# Fitting a minibinder to a sigma factor

A helical protein surface that mixes oily side chains with charged ones poses a double problem: a binder must cover the nonpolar patches without stranding charges away from water. The surface here belonged to a sigma-70 family RNA polymerase sigma factor from Microbacteriaceae, and the binder was a three-helix design of 63 residues.

Target sequence: MTAEAAAVPAVRHVSVATALNVPNFVEREAPALLDYFGRRVPAEDAADLLGETLVVVWRRVSVIPNDETRARMWLYGVARKVLSGHRRSTKRQTALAEKLRLELSVQPVHEATEFDRVREQIAQLPEIDREIIGLVYWEGFSLTEVAGILGMRPATVRSRHARARATLRLALGT

Starting binder: MNEKVLKKFKKELKELFKELLTMKNKDESSKKLKKFLKEFFKEFKKDFDFSEESDKKMKKKLL

Predicted starting complex, target first:
Amino acid sequence: MTAEAAAVPAVRHVSVATALNVPNFVEREAPALLDYFGRRVPAEDAADLLGETLVVVWRRVSVIPNDETRARMWLYGVARKVLSGHRRSTKRQTALAEKLRLELSVQPVHEATEFDRVREQIAQLPEIDREIIGLVYWEGFSLTEVAGILGMRPATVRSRHARARATLRLALGT
Amino acid sequence: MNEKVLKKFKKELKELFKELLTMKNKDESSKKLKKFLKEFFKEFKKDFDFSEESDKKMKKKLL
């Protein structure tokens, strides 16, 4: 018995189920999305970016894919665009503050943990490889889904993922 | 992570989004959503630390 034969009741997936329940979707996805932003920006900025992303969700509710997997992929596409806009704004602030010596990494007053090493090693990867690793291992996307989110060919994502994972395993001593 | 705070966040956000979908004024709706998130995060900022458990699961899958 193949999964496609066993799993197909009548029209369970058509018009009744095709309308995404947006409040349920936002309820389910918002915490993970906040965590996604929090790994990339300071905590207060992460809340702002979540807000911007959810405004887009609300304003574009009619174009959100009805399939939950594709809706989640669409959501992270939006999140990435919001993050890019934030980074451009941050670069303007950094350029404005170039007279400052802000080249020192700001070290928060907290003790380093064993998990700081994992995040530090991921941060040393090329930006696209960091995104692939994070989307797979924190957000739980498949490599095919990551390719869709990033607008990359699946073969390219698979190759970069394999190389990035090998690099991380070597750096973390396993 | 505080399970009680997370459950409250999810419930209130869901109810807010139901309301937002009925509003006609997009600027008012956007302000209401942003205000809710800003106030919730300010009140519960310390309870929204996801890093330790998420990192443990990620490290396990990565290795």

Each round applied script-chosen replacements to the parent sequence, the best design up to that point. All structures and binding changes came from a model's predictions, not from measurements.

## Round 1: L20Y, L37V, L63M

Binder Leu20, Leu37 and Leu63 contacted target Trp58, Leu50 and Arg169, respectively. For predicted binding, replacing them was very harmful. The model could not place this variant reliably, leaving the cause unclear.

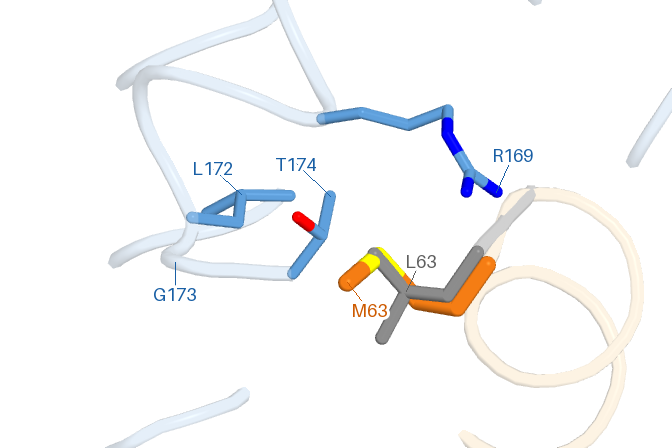
L63M near target Arg169 and Thr174, with the old side chain gray, the new one orange and target residues blue. Each close-up shows one of several predicted models, with close polar atoms joined by dashes; the text follows the consensus of the predictions, so the two can differ.

## Round 2: L20I, K34L, K38R, K61R

Binder Leu20, Lys34 and Lys61 touched target Trp58, Val55 and Tyr137, while Lys38 had no steady partner. All told, the variant was predicted to bind more strongly, and it became the parent.

Ile20 rested on target Trp58, and Leu34 on target Gly51 and Val55. Arg38 formed a salt bridge with target Asp48, and Arg61 hydrogen-bonded to the target backbone at Val136 and Tyr137. Both nonpolar coverage and arginine's multiple hydrogen-bond donors may have helped.

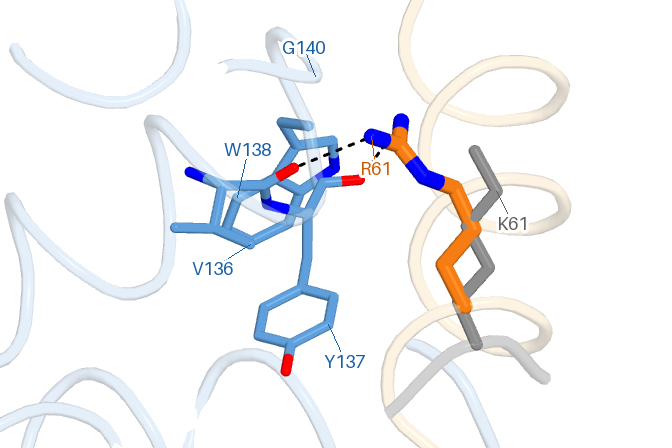
K61R beside target Val136 and Tyr137.

## Round 3: I20M, R61Y, L62A

Binder Ile20 touched target Trp58, Arg61 bonded to the target backbone, and Leu62 lay against target Tyr137 and Leu168. With these replacements, the modelled grip worsened. Met20 kept its contact, but Tyr61 lost arginine's hydrogen bonds and Ala62 only grazed the target, either of which could explain the decline.

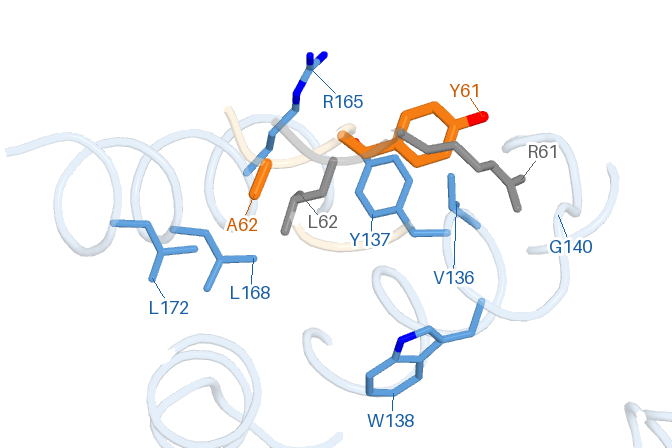
R61Y and L62A near target Tyr137, Arg165 and Leu168.

## Round 4: L37A, L62A

Binder Leu37 covered target Leu50, and Leu62 covered target Tyr137 and Leu168. Per the model, binding moved sharply downward. Neither alanine reached its former leucine partner, suggesting that methyl groups left too much space unfilled.

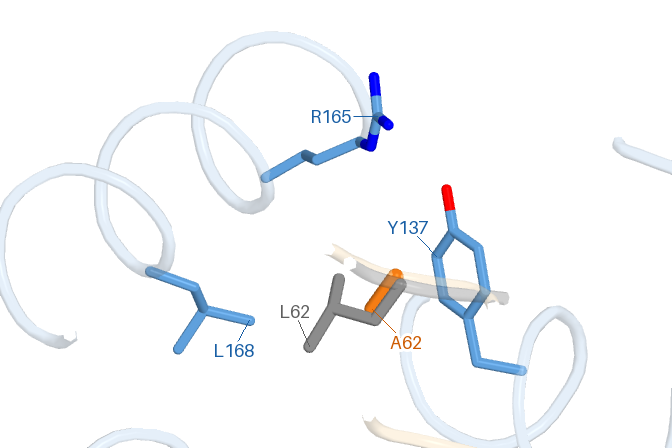
L62A beside target Tyr137, Arg165 and Leu168.

## Round 5: K14E, L21I

Binder Lys14 bonded to target Asn24 and Glu27, while Leu21 touched target Pro23, Trp58 and Val61. Binding was expected to decrease relative to the parent sequence. Glu14 retained only target Pro23, and Ile21 merely brushed target Trp58. Reversing a charge near a target acid was plausibly costly, as was the reduced packing.

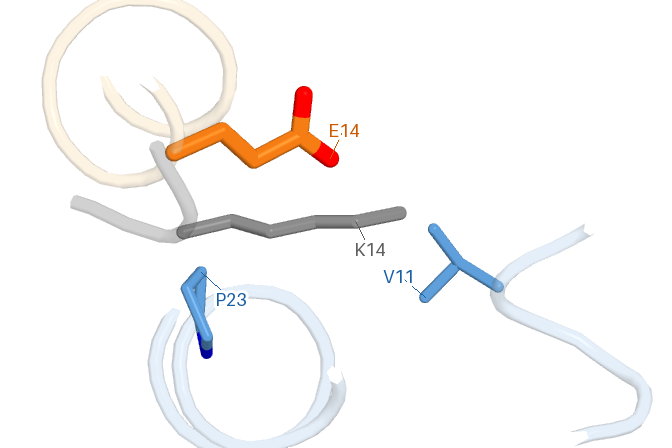
K14E near target Val11 and Pro23, with the old binder laid onto the new pose.

## Round 6: K10H, M23F, S54Y

Binder Lys10 lay along target Glu27 and Pro31, Met23 grazed target Trp58, and Ser54 hydrogen-bonded to target Asp35. The variant's computed affinity came out far behind. Three new rings might have crowded the interface, but no dependable structure emerged to confirm it.

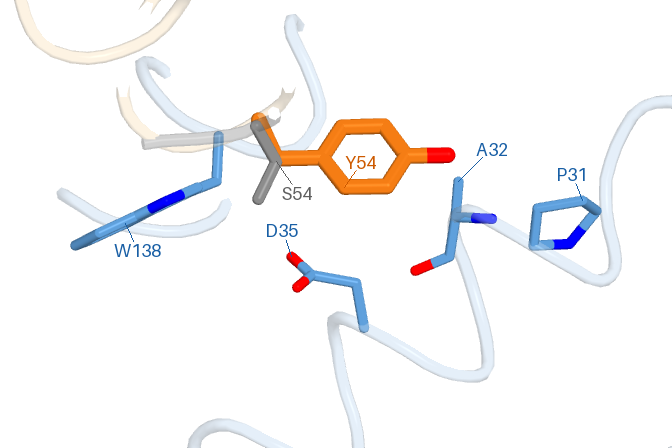
S54Y near target Asp35 and Trp138.

## Round 7: S30I, L33F, L37M, D55I

Binder Ser30 bonded to target Arg59, and Asp55 to target Arg119 and Trp138. Leu33 and Leu37 covered target Leu50, Leu54 and Val55 between them. For modelled binding, the set was severely harmful, and the binder's position became uncertain. Isoleucine cannot make polar side-chain bonds, which may have contributed.

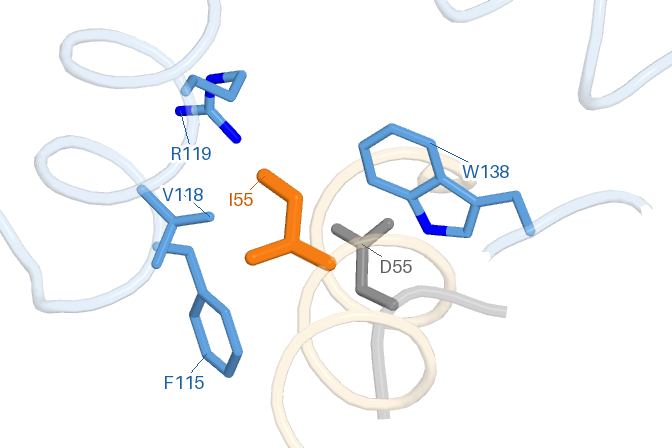
D55I beside target Phe115, Arg119 and Trp138.

## Round 8: K14P, E52Q

Binder Lys14 paired with target Glu27, whereas binder Glu52 had no lasting contact. Overall, this variant was predicted to bind far more weakly, with no trustworthy placement. Proline removed the charge and may also have distorted the first helix.

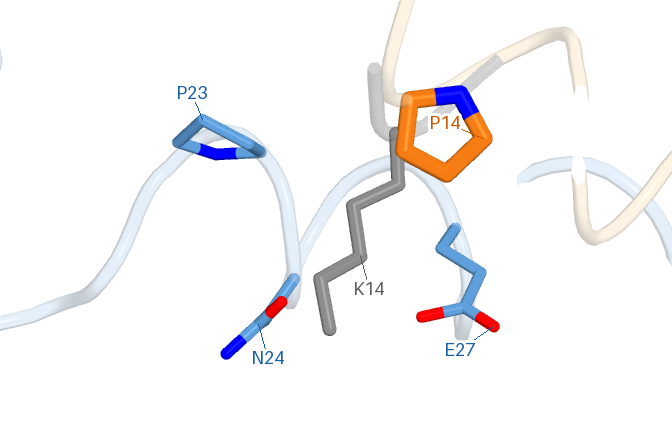
K14P near target Pro23, Asn24 and Glu27.

## Round 9: L6F, S29T, L37Y

Binder Leu6, Ser29 and Leu37 met target Pro31, Trp58 and Leu50. With these replacements, the predicted grip was much worse. All three side chains grew, so crowding was possible, but the complex was too uncertain to interpret.

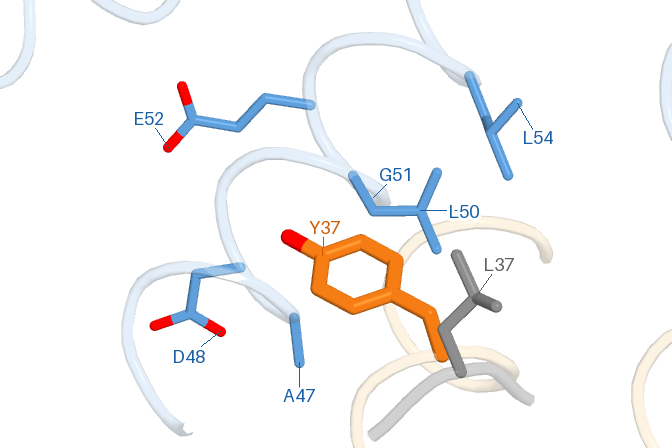
L37Y near target Leu50, Gly51 and Leu54.

## Round 10: L21H, L34D, K59L

Binder Leu21 touched the target's Trp58 patch, Leu34 covered target Gly51 and Val55, and Lys59 paired with target Glu114. Computed binding moved steeply downward, and no reliable arrangement was found. Putting polar groups on oily patches while removing a salt bridge probably mismatched the surfaces.

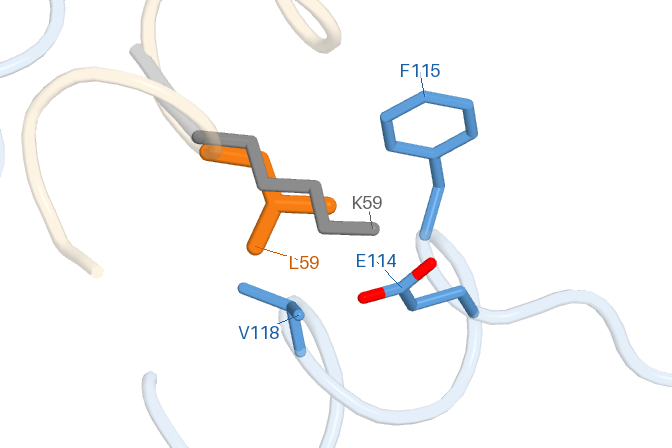
K59L beside target Glu114, Phe115 and Val118.

## Round 11: L13V, K26E, M58F

Binder Leu13 touched target Val26 and Leu54, Lys26 touched target Trp58, and Met58 lay among target Val118, Tyr137 and Trp138. Binding was expected to increase, and all three replacements were carried forward.

Phe58 filled a pocket lined by target Phe115, Ile122, Ile133, Tyr137, Trp138 and Leu168, while Glu26 paired with target Arg59. These gains apparently outweighed Val13's lost contact with target Leu54.

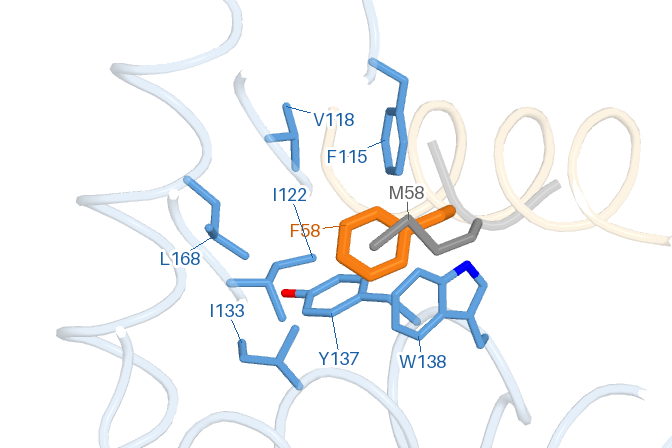
M58F among target Phe115, Ile122, Ile133, Tyr137 and Trp138.

## Round 12: F41L, F48V, D55N

Binder Phe41 and Phe48 both touched the target's Leu34, and Asp55 paired with target Arg119. Predicted affinity came out behind that of the parent sequence. Leu41 lost target Ala43, Val48 had no steady contact, and Asn55 kept a hydrogen bond to target Trp138 without the salt bridge. Lost bulk and lost charge may both have mattered.

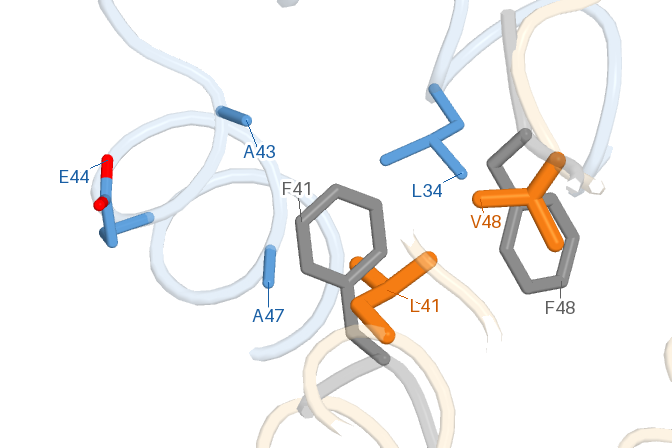
F41L and F48V near target Leu34, Ala43 and Ala47.

## Round 13: L34K, R38K

Binder Leu34 sat on target Gly51, and Arg38 paired with target Asp48. Restoring the original lysines was harmful to predicted binding. Both only skimmed the target, suggesting that this pair had contributed in round 2, though their separate shares remained unknown.

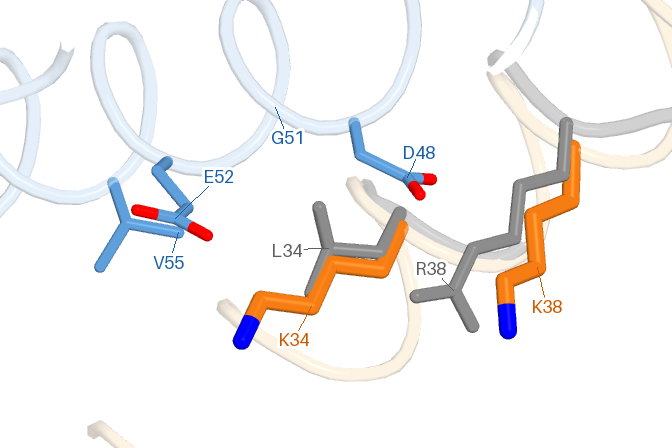
L34K and R38K near target Asp48, Gly51 and Val55.

## Round 14: E26K, S29L, K31D, R61K

Binder Glu26 paired with target Arg59, Ser29 touched target Trp58, Lys31 had no steady partner, and Arg61 bonded to the target backbone. All told, the variant bound more weakly in the model. Lys26 brought a positive charge close to target Arg59, and Lys61 lost the backbone bonds. These seemed likelier causes than Leu29 or Asp31, whose contacts were unchanged.

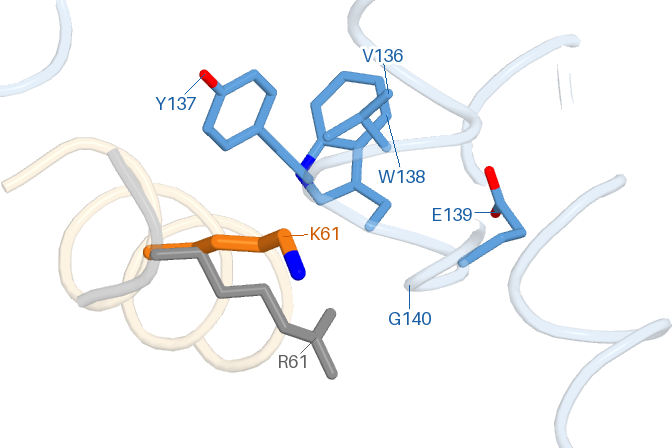
R61K beside target Tyr137 and Trp138.

## Round 15: L33F, F58L, L62I

Binder Leu33 touched target Leu54 and Val55, Phe58 filled its pocket, and Leu62 reached from target Tyr137 to Leu172. With these replacements, the computed grip was far worse. Phe33 traded target Val55 for Gly51, Leu58 lost target Phe115, Ile133 and Leu168, and Ile62 lost target Leu172. Every side chain stayed hydrophobic, so shape probably mattered.

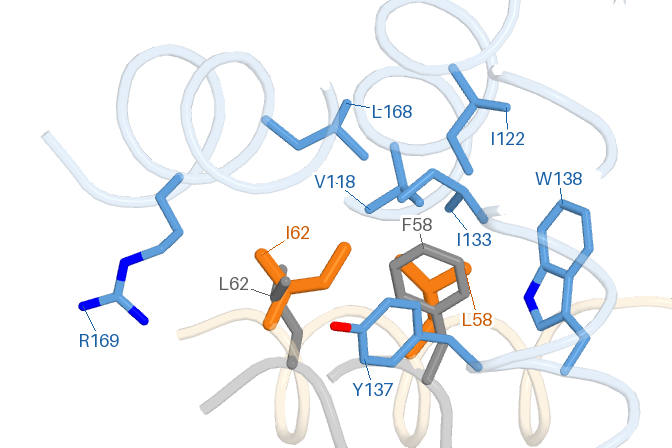
F58L and L62I near target Ile122, Tyr137 and Leu168.

## Round 16: K18E, L37P

Binder Lys18 touched target Pro23, and Leu37 touched target Leu50. Per the model, binding moved upward, making this the new parent sequence.

Glu18 kept the same contact, while Pro37 nestled against target Ala47, Leu50 and Gly51. Proline usually strains a helix, but its compact ring may have suited the shallow surface formed by alanine and glycine. The charge reversal could also have contributed.

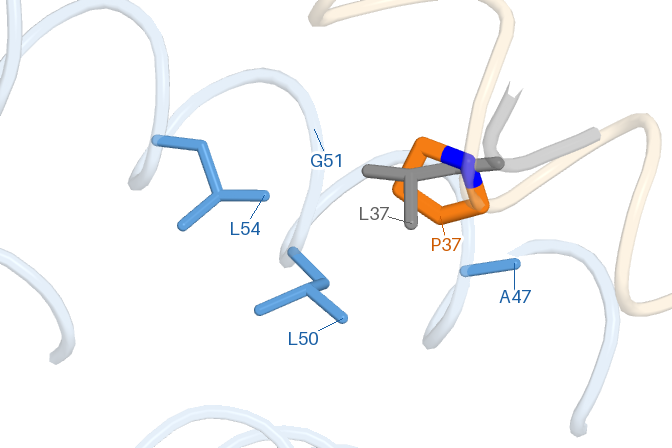
L37P beside target Ala47, Leu50 and Gly51.

## Round 17: F17M, I20V, F41Y

Binder Phe17 spanned a target patch including Val22, Leu54, Val57 and Trp58. Ile20 touched target Trp58, and Phe41 met target Ala43, Glu44 and Ala47. Binding was expected to increase over the parent sequence, and the replacements were kept.

Val20 added a backbone hydrogen bond to target Trp58, and binder Leu21 regained target Trp58 and Val61. Yet Met17 and Tyr41 each lost partners, so the contacts did not fully explain the gain.

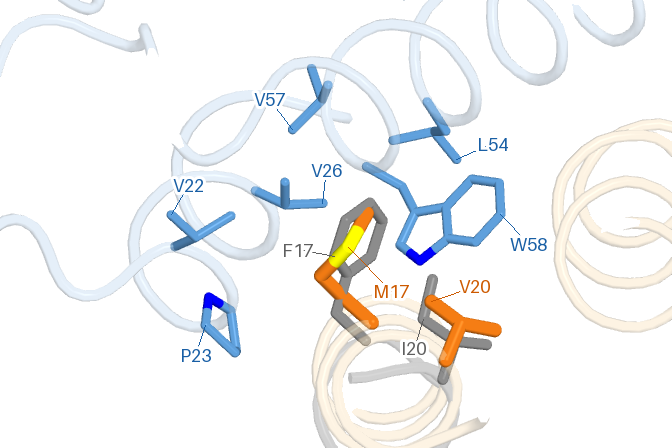
F17M and I20V near target Val22, Val26 and Trp58.

## Round 18: P37F, S51D, F58D

Binder Pro37 sat against target Ala47, Leu50 and Gly51, Ser51 grazed target Asp35, and Phe58 occupied its pocket. Modelled affinity came out far behind. Phe37 traded target Ala47 for Leu54, Asp51 brushed target Arg119, and Asp58 contacted only target Trp138. Offering a short, charged side chain to an oily pocket was a likely cost.

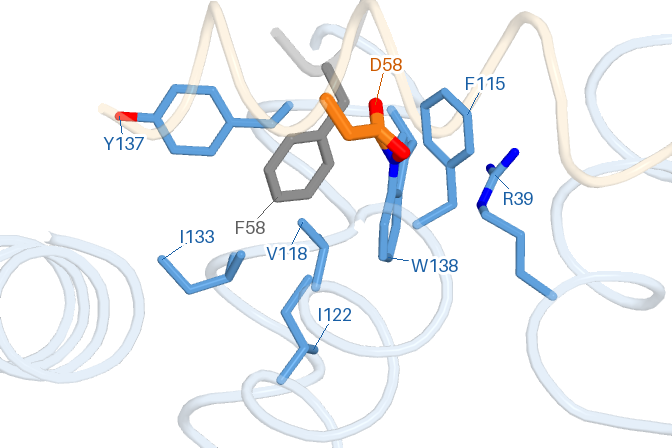
F58D near target Phe115, Ile122 and Trp138.

## The resulting design

The best design came from round 17 and combined the replacements of rounds 2, 11, 16 and 17. It was predicted to bind far better than the start, with a confidently modelled interface.

Final binder: MNEKVLKKFKKEVKELMEEVLTMKNEDESSKKLLKFPREFYKEFKKDFDFSEESDKKFKKRLL

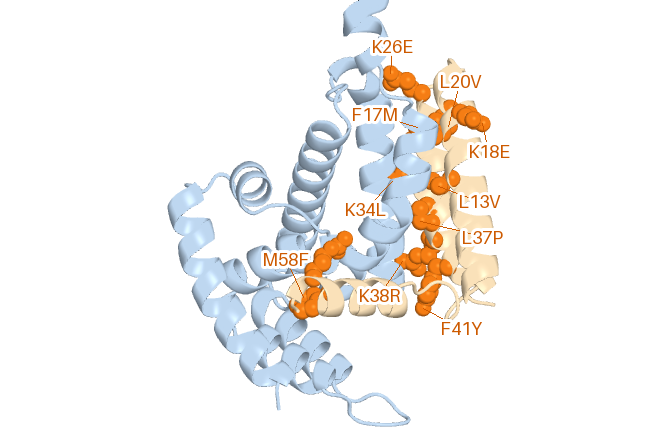
The whole final complex, with the target pale blue, the binder pale orange and side chains that differ from the start as orange spheres.

## What this target wants

Because replacements always came in groups, preferences at single positions remained inferences. The predictions favored an aromatic ring at binder position 58, in the pocket beside target Tyr137 and Trp138, with leucine at 62. They also favored nonpolar side chains at binder positions 13, 17, 20, 21, 33 and 34 over the target's Val26, Val55 and Trp58 surface. At binder position 37, proline was the only replacement to appear in an improved variant.

Around this core, the favored designs matched charges: binder Lys14 with target Glu27, Arg38 with target Asp48, Asp55 with target Arg119, and Lys59 with target Glu114. Binder Arg61 added hydrogen bonds to the target backbone.

The predictions argued against breaking those pairs, placing lysine at binder position 26 beside target Arg59, shrinking binder Phe58 or Leu62, and setting charges on the oily patches.